Design review of a minibinder for an archaeal CheW-like protein

The binder covers a surface of strands, loops and a short helical stretch on a CheW-like domain-containing protein from a Desulfurococcaceae archaeon. Valines, leucine and tyrosines lie there alongside histidines and charged side chains.

Target sequence, possibly one domain of the protein: MSRVLATVLLGMFRGERFGYARAAVIDGLHTSFLVRPVADDLKCVEKVEGLEEIPIRIEGIGAFLLDSVCVIDRAVISGYEIPYSTVLHVARVLSGSDEYEAYIGLDLVRYWRLYLDPSTNTVRSAVGRKVRWG

Starting binder, 63 residues: MKKRYKESYDVTEEEFEEFIEELKEAKKKGEKLTVKQLEKMQRFLALDWDYADEIFDILESFQ

Backbone model:
Amino acid sequence: MSRVLATVLLGMFRGERFGYARAAVIDGLHTSFLVRPVADDLKCVEKVEGLEEIPIRIEGIGAFLLDSVCVIDRAVISGYEIPYSTVLHVARVLSGSDEYEAYIGLDLVRYWRLYLDPSTNTVRSAVGRKVRWG
Amino acid sequence: MKKRYKESYDVTEEEFEEFIEELKEAKKKGEKLTVKQLEKMQRFLALDWDYADEIFDILESFQ
């Protein structure tokens, strides 16, 4: 069963474009994704040969069809800047709530070295650099 | 740590080793990862803790 472990505002850069997404870190999700309208606004969608569509259901949230990918140059999460090129799958929403625009799974929890504290709803990154002012 | 959240496919140890060698060759040549390679590495990070450190070390060397 998937469940929300943390919520956070995810900043994403593609070239000179920047966008935010309301993100949820989902227990039991392996493949991270963002919804199509956000990916389209960021103009980060890329065609990948041989990419299979992936249906995902997150209990209590909705159903999604991952049918493309978005590539970002760096991310900002909880005040941590992560300068890694990153792939996020792009979803067509089939059903459910529109409360979240991005869904972070184990692929990015591990790639971004995210540490979660559910009791305080905090996220930090062991590879990200803390944004200095704050 | 032994976790099975949701598997997208089975990967053999041989497939992991072949992919790791492919990435090491790309690094030697000074090539950037393709989108497909990056997506695959991220998926591999999600699949098996036994291999996560090796994949992560490779990913960090490209960043």
């Amino acid at each position: 069963m998937s469940r929300v472990l943390a919520t956070v505002l995810l900043g994403m850069f593609r070239g000179e474009r920047f966008g935010y997404a309301r993100a949820a870190v989902i227990d039991g999700l392996h493949t991270s994704f963002l919804v199509r309208p956000v990916a389209d606004d960021l103009k980060c969608v890329e065609k990948v040969e041989g990419l299979e569509e992936i249906p995902i259901r997150i209990e209590g949230i909705g159903a999604f069809l991952l049918d493309s990918v978005c590539v970002i140059d760096r991310a900002v999460i909880s005040g941590y800047e992560i300068p890694y090129s990153t792939v996020l799958h792009v979803a067509r929403v089939l059903s459910g709530s529109d409360e979240y625009e991005a869904y972070i799974g184990l692929d990015l929890v591990r790639y971004w070295r995210l540490y979660l504290d559910p009791s305080t709803n905090t996220v930090r990154s062991a590879v990200g650099r803390k944004v200095r002012w704050g | 740590m032994k976790k099975r959240y949701k598997e997208s496919y089975d990967v053999t140890e041989e497939e992991f080793e072949e992919f790791i060698e492919e990435l090491k060759e790309a690094k030697k040549k000074g090539e950037k990862l393709t989108v497909k390679q990056l997506e695959k590495m991220q998926r591999f990070l999600a699949l098996d803790w036994d291999y996560a450190d090796e994949i992560f070390d490779i990913l960090e060397s490209f960043q």

The binder's second helix makes most of the starting contacts, reaching target Val48, Val87 and Tyr111 among others, while its third helix meets Tyr84, Tyr111 and Arg113. All structures and binding effects here are computed, not measured. Each mutant is made from, and compared with, the best design so far, called the parent sequence.

Mutant 1 changes leucine 45 to glutamate in the second helix. The leucine rests against target Tyr111, and its backbone hydrogen-bonds to Arg110. Carrying this substitution, the binder is predicted to be far weaker than the parent sequence, which is retained. No reliable bound arrangement emerges, plausibly because a charge is costly where a hydrophobic side chain covers an aromatic ring.

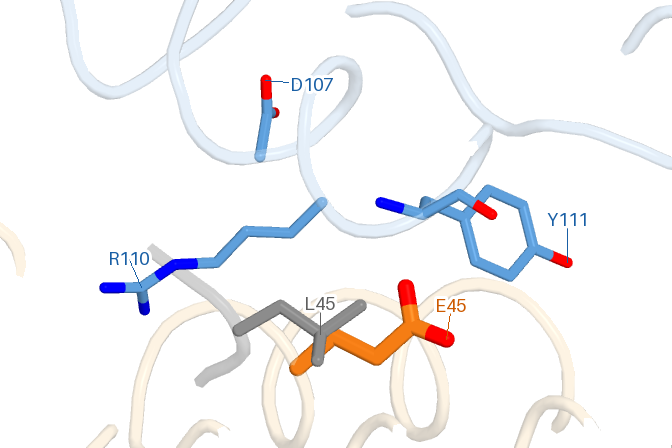
Leucine 45 to glutamate beside target Asp107, Arg110 and Tyr111, with the old side chain gray, the new one orange and target residues blue. In every panel, a dashed line is a polar contact in that particular model; the description keeps to bonds found in a majority of the models.

Mutant 2 changes glutamate 60 to phenylalanine in the third helix, where the glutamate grazes target Tyr84. Predicted affinity is lower, and the substitution is dropped. The ring only brushes target Val127, so it probably adds exposed hydrophobic surface with little packing in return.

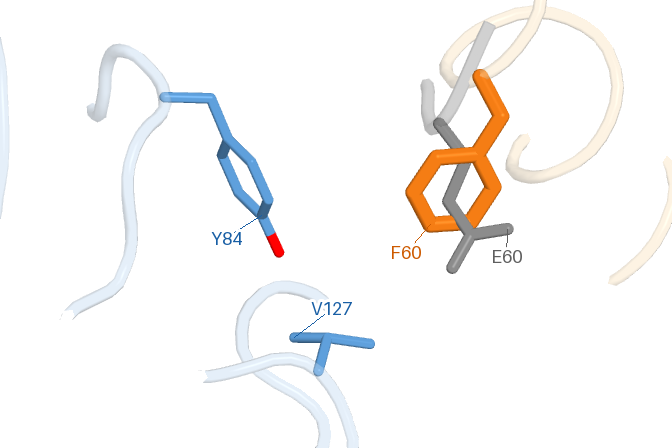
Glutamate 60 to phenylalanine, with target Tyr84 and Val127.

Mutant 3 changes leucine 59 to glutamine, at a third-helix position lying against target Tyr111. Computed affinity goes up, and this becomes the parent sequence. In a shifted pose, the glutamine touches target Tyr84 and Tyr111 and hydrogen-bonds to Arg113. An amide seems to suit this partly polar patch because it can both pack and bond.

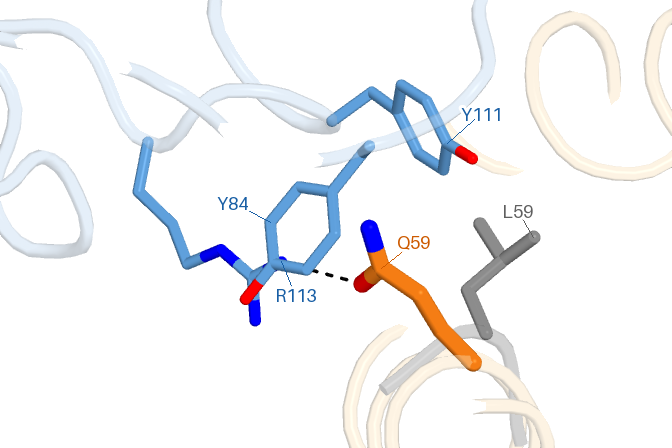
Leucine 59 to glutamine, with target Tyr84, Tyr111 and Arg113.

Mutant 4 changes lysine 2 to valine in the N-terminal strand and lysine 40 to leucine in the second helix. Neither lysine touches the target consistently. The modelled effect on binding is favorable, and both substitutions are kept. Neither new residue makes lasting contact either; elsewhere, binder Gln63 gains target Pro83 and binder Tyr5 leaves His30. These contacts do not clearly explain the gain, and neither substitution can be credited alone.

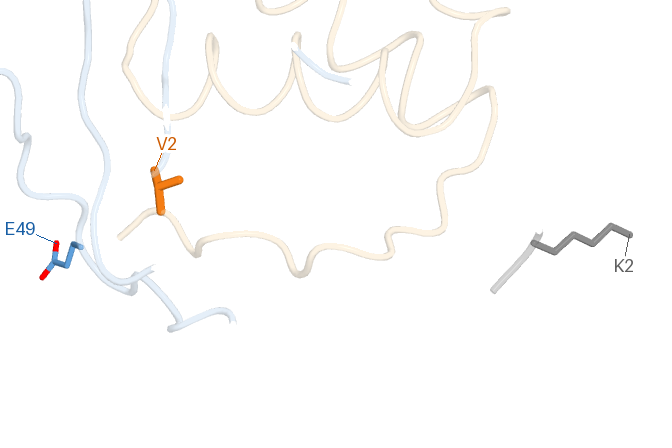
Lysine 2 to valine, with target Glu49 and the old binder laid onto the new pose.

Mutant 5 changes valine 2 to tyrosine and phenylalanine 56 to glutamine. The valine has no stable partner, while the third-helix phenylalanine lies against target Arg110 and Arg113. With this pair, the binder is expected to be far weaker, and both are discarded. The pose moves: Tyr2 reaches target Leu51, Gln56 keeps only Arg113, and binder Gln59 loses its hydrogen bonds to Arg113 and the Tyr111 backbone. Removing a ring from beside the arginines may be responsible, though the tyrosine could contribute.

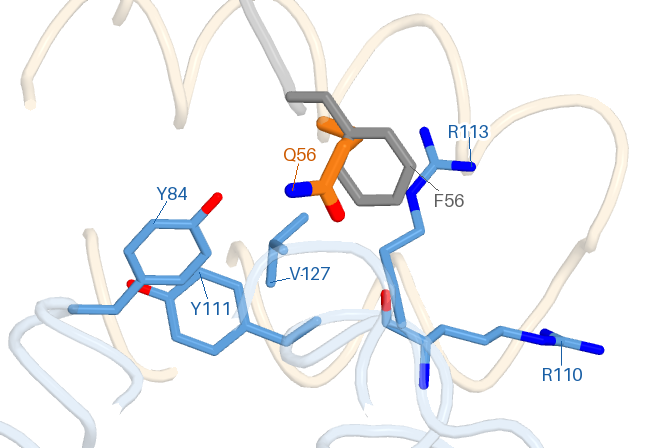
Phenylalanine 56 to glutamine, with target Arg110, Tyr111 and Arg113.

Mutant 6 changes methionine 1 to asparagine, at a terminus with no persistent target contact. Predicted affinity is similar, and the parent sequence stands. Although the pose shifts, the asparagine also finds no steady partner.

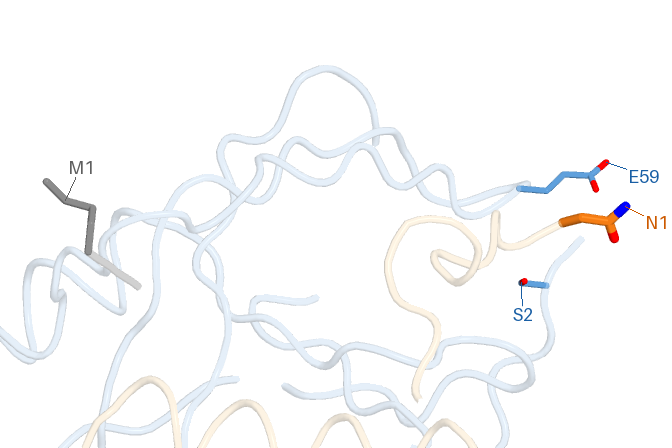
Methionine 1 to asparagine, with target Ser2 and Glu59 and the old binder laid onto the new pose.

Mutant 7 changes arginine 4 to glutamate, at a strand position that does not steadily engage the target. Computed affinity rises, giving a new parent sequence. The binder repositions, and Glu4 fits against target Leu29, His30 and Ile56, hydrogen-bonding to the His30 and Thr31 backbone and the Thr31 side chain. Binder Met1 now pairs with the backbone of target Glu59, and Val2 meets target Gly28. The carboxylate probably anchors the strand by accepting hydrogen bonds, which an arginine side chain cannot do.

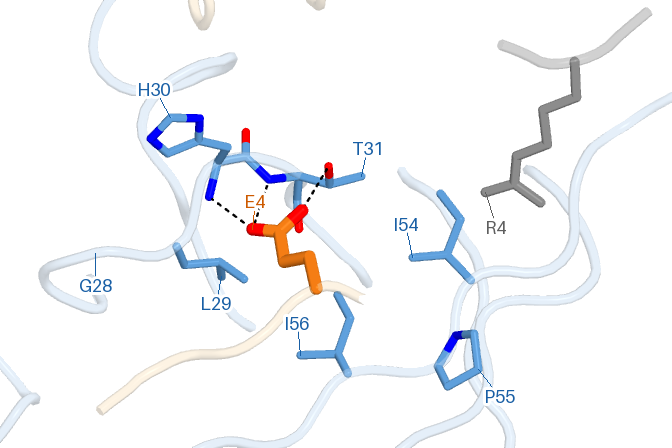
Arginine 4 to glutamate, with target Leu29, His30, Thr31 and Ile56 and the old binder laid onto the new pose.

Mutant 8 changes valine 2 to glutamine and lysine 3 to glutamate. The valine sits against target Gly28, Leu29 and Ile58, and the lysine pairs backbone to backbone with Arg57. The predicted effect is unfavorable, so neither is kept. Both new residues only skim the target, and binder Met1 loses its bonds to Glu59, although Tyr5 gains target Ile54. The strand appears to loosen.

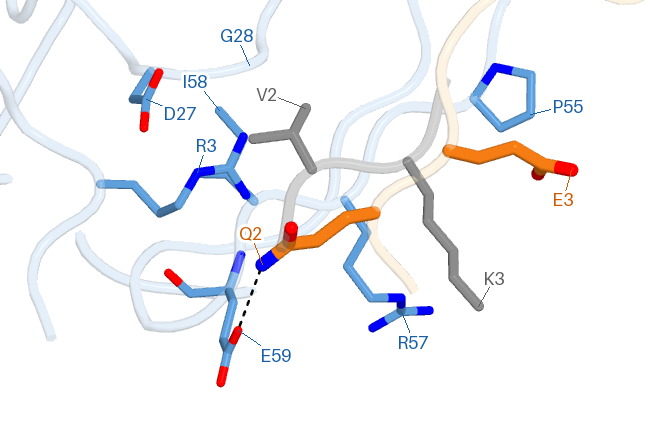
Valine 2 to glutamine and lysine 3 to glutamate, with target Gly28, Arg57, Ile58 and Glu59.

Mutant 9 changes lysine 3 to glutamate alone, at the backbone pairing with target Arg57. The binder is predicted to be about as strong as the parent sequence, which remains. The pairing survives, and a new salt bridge to Arg57 brings no evident benefit. This suggests that mutant 8 suffers mainly from losing the valine's hydrophobic packing.

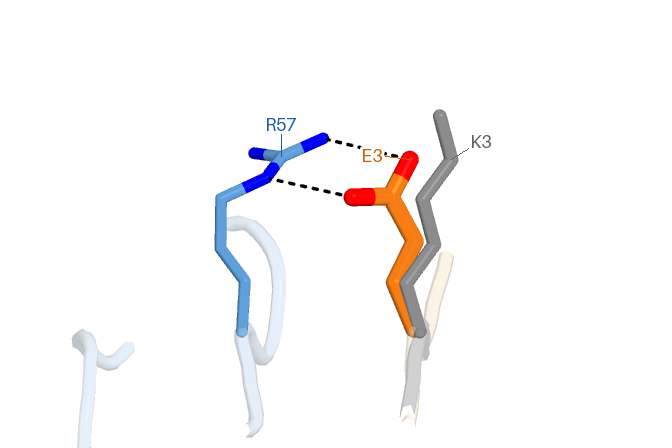
Lysine 3 to glutamate, with target Arg57.

Mutant 10 changes lysine 3 to arginine and glutamate 4 to lysine. The original lysine bonds to target Arg57, and the glutamate to His30 and Thr31. Modelled affinity is lower, and the pair is dropped. Neither new residue holds on to the target, and binder Met1 and Tyr5 lose their backbone pairing. Loss of the Glu4 carboxylate is a likely cause, though arginine's share is not isolated.

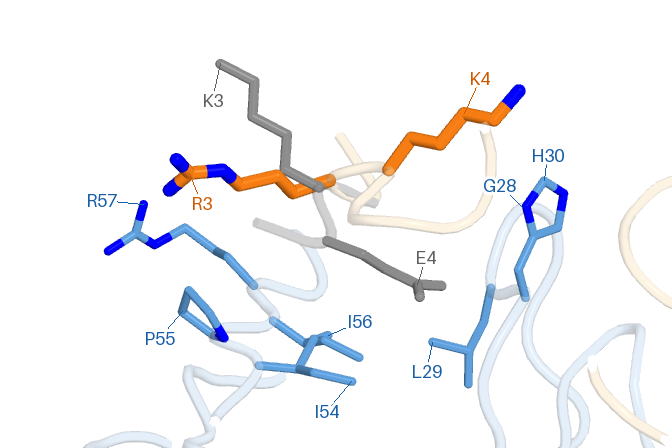
Lysine 3 to arginine and glutamate 4 to lysine, with target Leu29, His30, Ile56 and Arg57.

Mutant 11 changes lysine 36 to arginine in the second helix. The lysine contacts target Val48 and hydrogen-bonds to the Glu49 backbone. Computed affinity is essentially flat, so lysine stays. Arginine makes the same contacts, presumably because it too is a long hydrogen-bond donor.

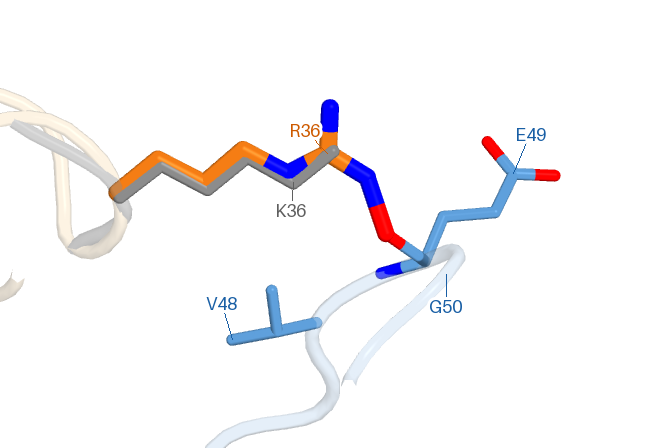
Lysine 36 to arginine, with target Val48, Glu49 and Gly50.

Mutant 12 changes glutamate 7 to lysine. This loop glutamate touches the like-charged target Glu52 and bonds to it through the binder's backbone. The predicted effect is negligible, and the parent sequence is unchanged. Lysine keeps the packing and the bond while removing the charge conflict, which water may already screen.

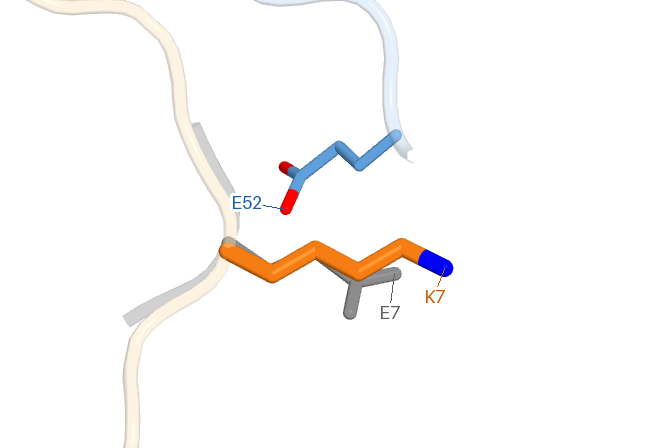
Glutamate 7 to lysine, with target Glu52.

Mutant 13 changes glutamine 42 to phenylalanine and glutamate 60 to phenylalanine. The second-helix glutamine nestles among target Val87, Leu108 and Tyr111 and bonds to the Val87 backbone; the glutamate now hydrogen-bonds to Tyr84. Carrying both, the binder is expected to be far weaker, and neither is retained. It has no dependable pose. Position 60 already tolerates phenylalanine poorly, and a ring at 42 probably adds crowding while removing a hydrogen bond.

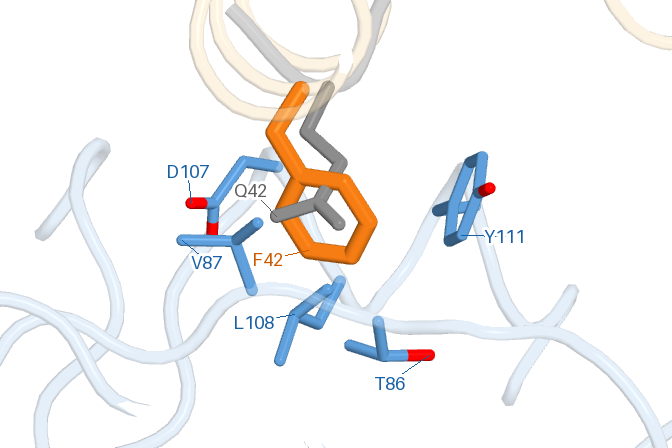
Glutamine 42 to phenylalanine, laid onto the earlier design's pose, with target Val87, Leu108 and Tyr111.

Mutant 14 changes lysine 3 to methionine and leucine 38 to phenylalanine. The lysine pairs with target Arg57, and the second-helix leucine touches Ser85 and Val87. Predicted affinity is far lower, so the parent sequence stays. Met3 keeps the pairing and Phe38 additionally reaches target Tyr111, but binder Gln42 loses Leu108, Phe56 loses Arg110, and Gln59 loses its bond to Tyr111. The larger ring may disturb its neighbors, although it is not tested alone.

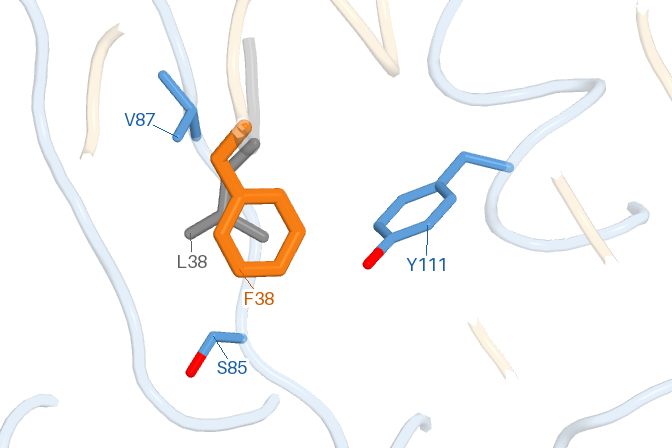
Leucine 38 to phenylalanine, with target Ser85, Val87 and Tyr111.

Mutant 15 changes methionine 1 to asparagine and tyrosine 9 to phenylalanine. The methionine's backbone bonds to target Glu59, while the loop tyrosine has no regular target contact. Computed affinity goes up, and both substitutions enter the parent sequence. Contacts at both positions are unchanged and do not explain the gain. Mutant 6 tests the asparagine before the strand engages, so it cannot settle which substitution matters here.

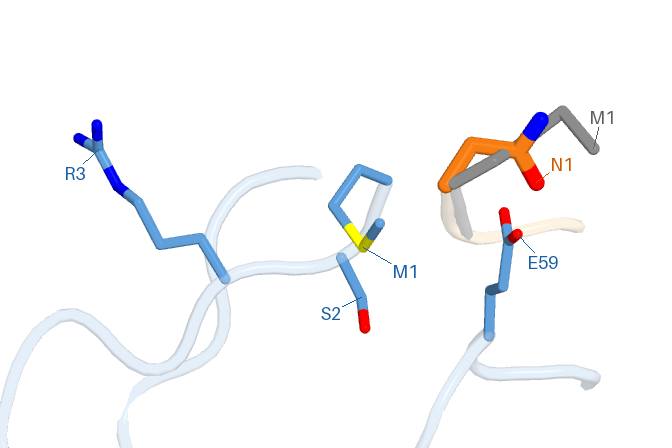
Methionine 1 to asparagine, with target Met1, Ser2, Arg3 and Glu59.

Mutant 16 changes lysine 3 to glutamate and tryptophan 49 to glutamate. The lysine pairs with target Arg57, and the third-helix tryptophan leans on Arg110. The modelled effect is unfavorable, and both are dropped. Glu3 again forms its salt bridge, but Glu49 scarcely reaches target Arg110, and binder Gln42, Leu45 and Gln59 lose some packing. Since Glu3 is neutral in mutant 9, the missing indole ring is the likelier cause.

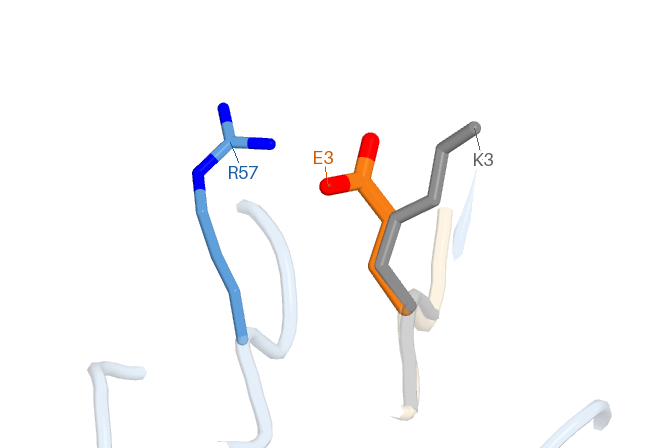
Lysine 3 to glutamate, beside target Arg57.

The best design is mutant 15, predicted to bind far better than the start. It carries the new residues Asn1, Val2, Glu4, Phe9, Leu40 and Gln59.

Final sequence: NVKEYKESFDVTEEEFEEFIEELKEAKKKGEKLTVKQLELMQRFLALDWDYADEIFDIQESFQ

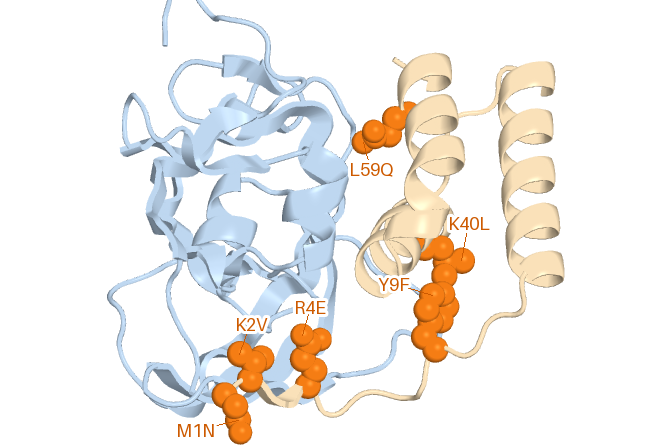
The final complex, with the target pale blue, the binder pale orange and side chains that differ from the start as orange spheres.

The predictions favor a binder that engages this target with both a strand and helices. The strand pairs with the backbone of target Pro55, Arg57 and Glu59. It does best with a compact hydrophobic residue at binder position 2 and a hydrogen-bond acceptor, glutamate, at position 4 facing target His30 and Thr31. Charge reversal alone at binder position 3 or 7 offers little, and lysine or arginine serves at 36.

Around target Val87, Arg110, Tyr111 and Arg113, the predictions favor leucines at binder positions 38 and 45, hydrogen-bonding glutamines at 42 and 59, and aromatic rings at 49 and 56 against the arginines. They argue against glutamate at 45 and phenylalanine at 60. On the less direct evidence of paired substitutions, they also argue against glutamine at 2, lysine at 4, bulky rings at 38 or 42, and polar replacements at 49 or 56.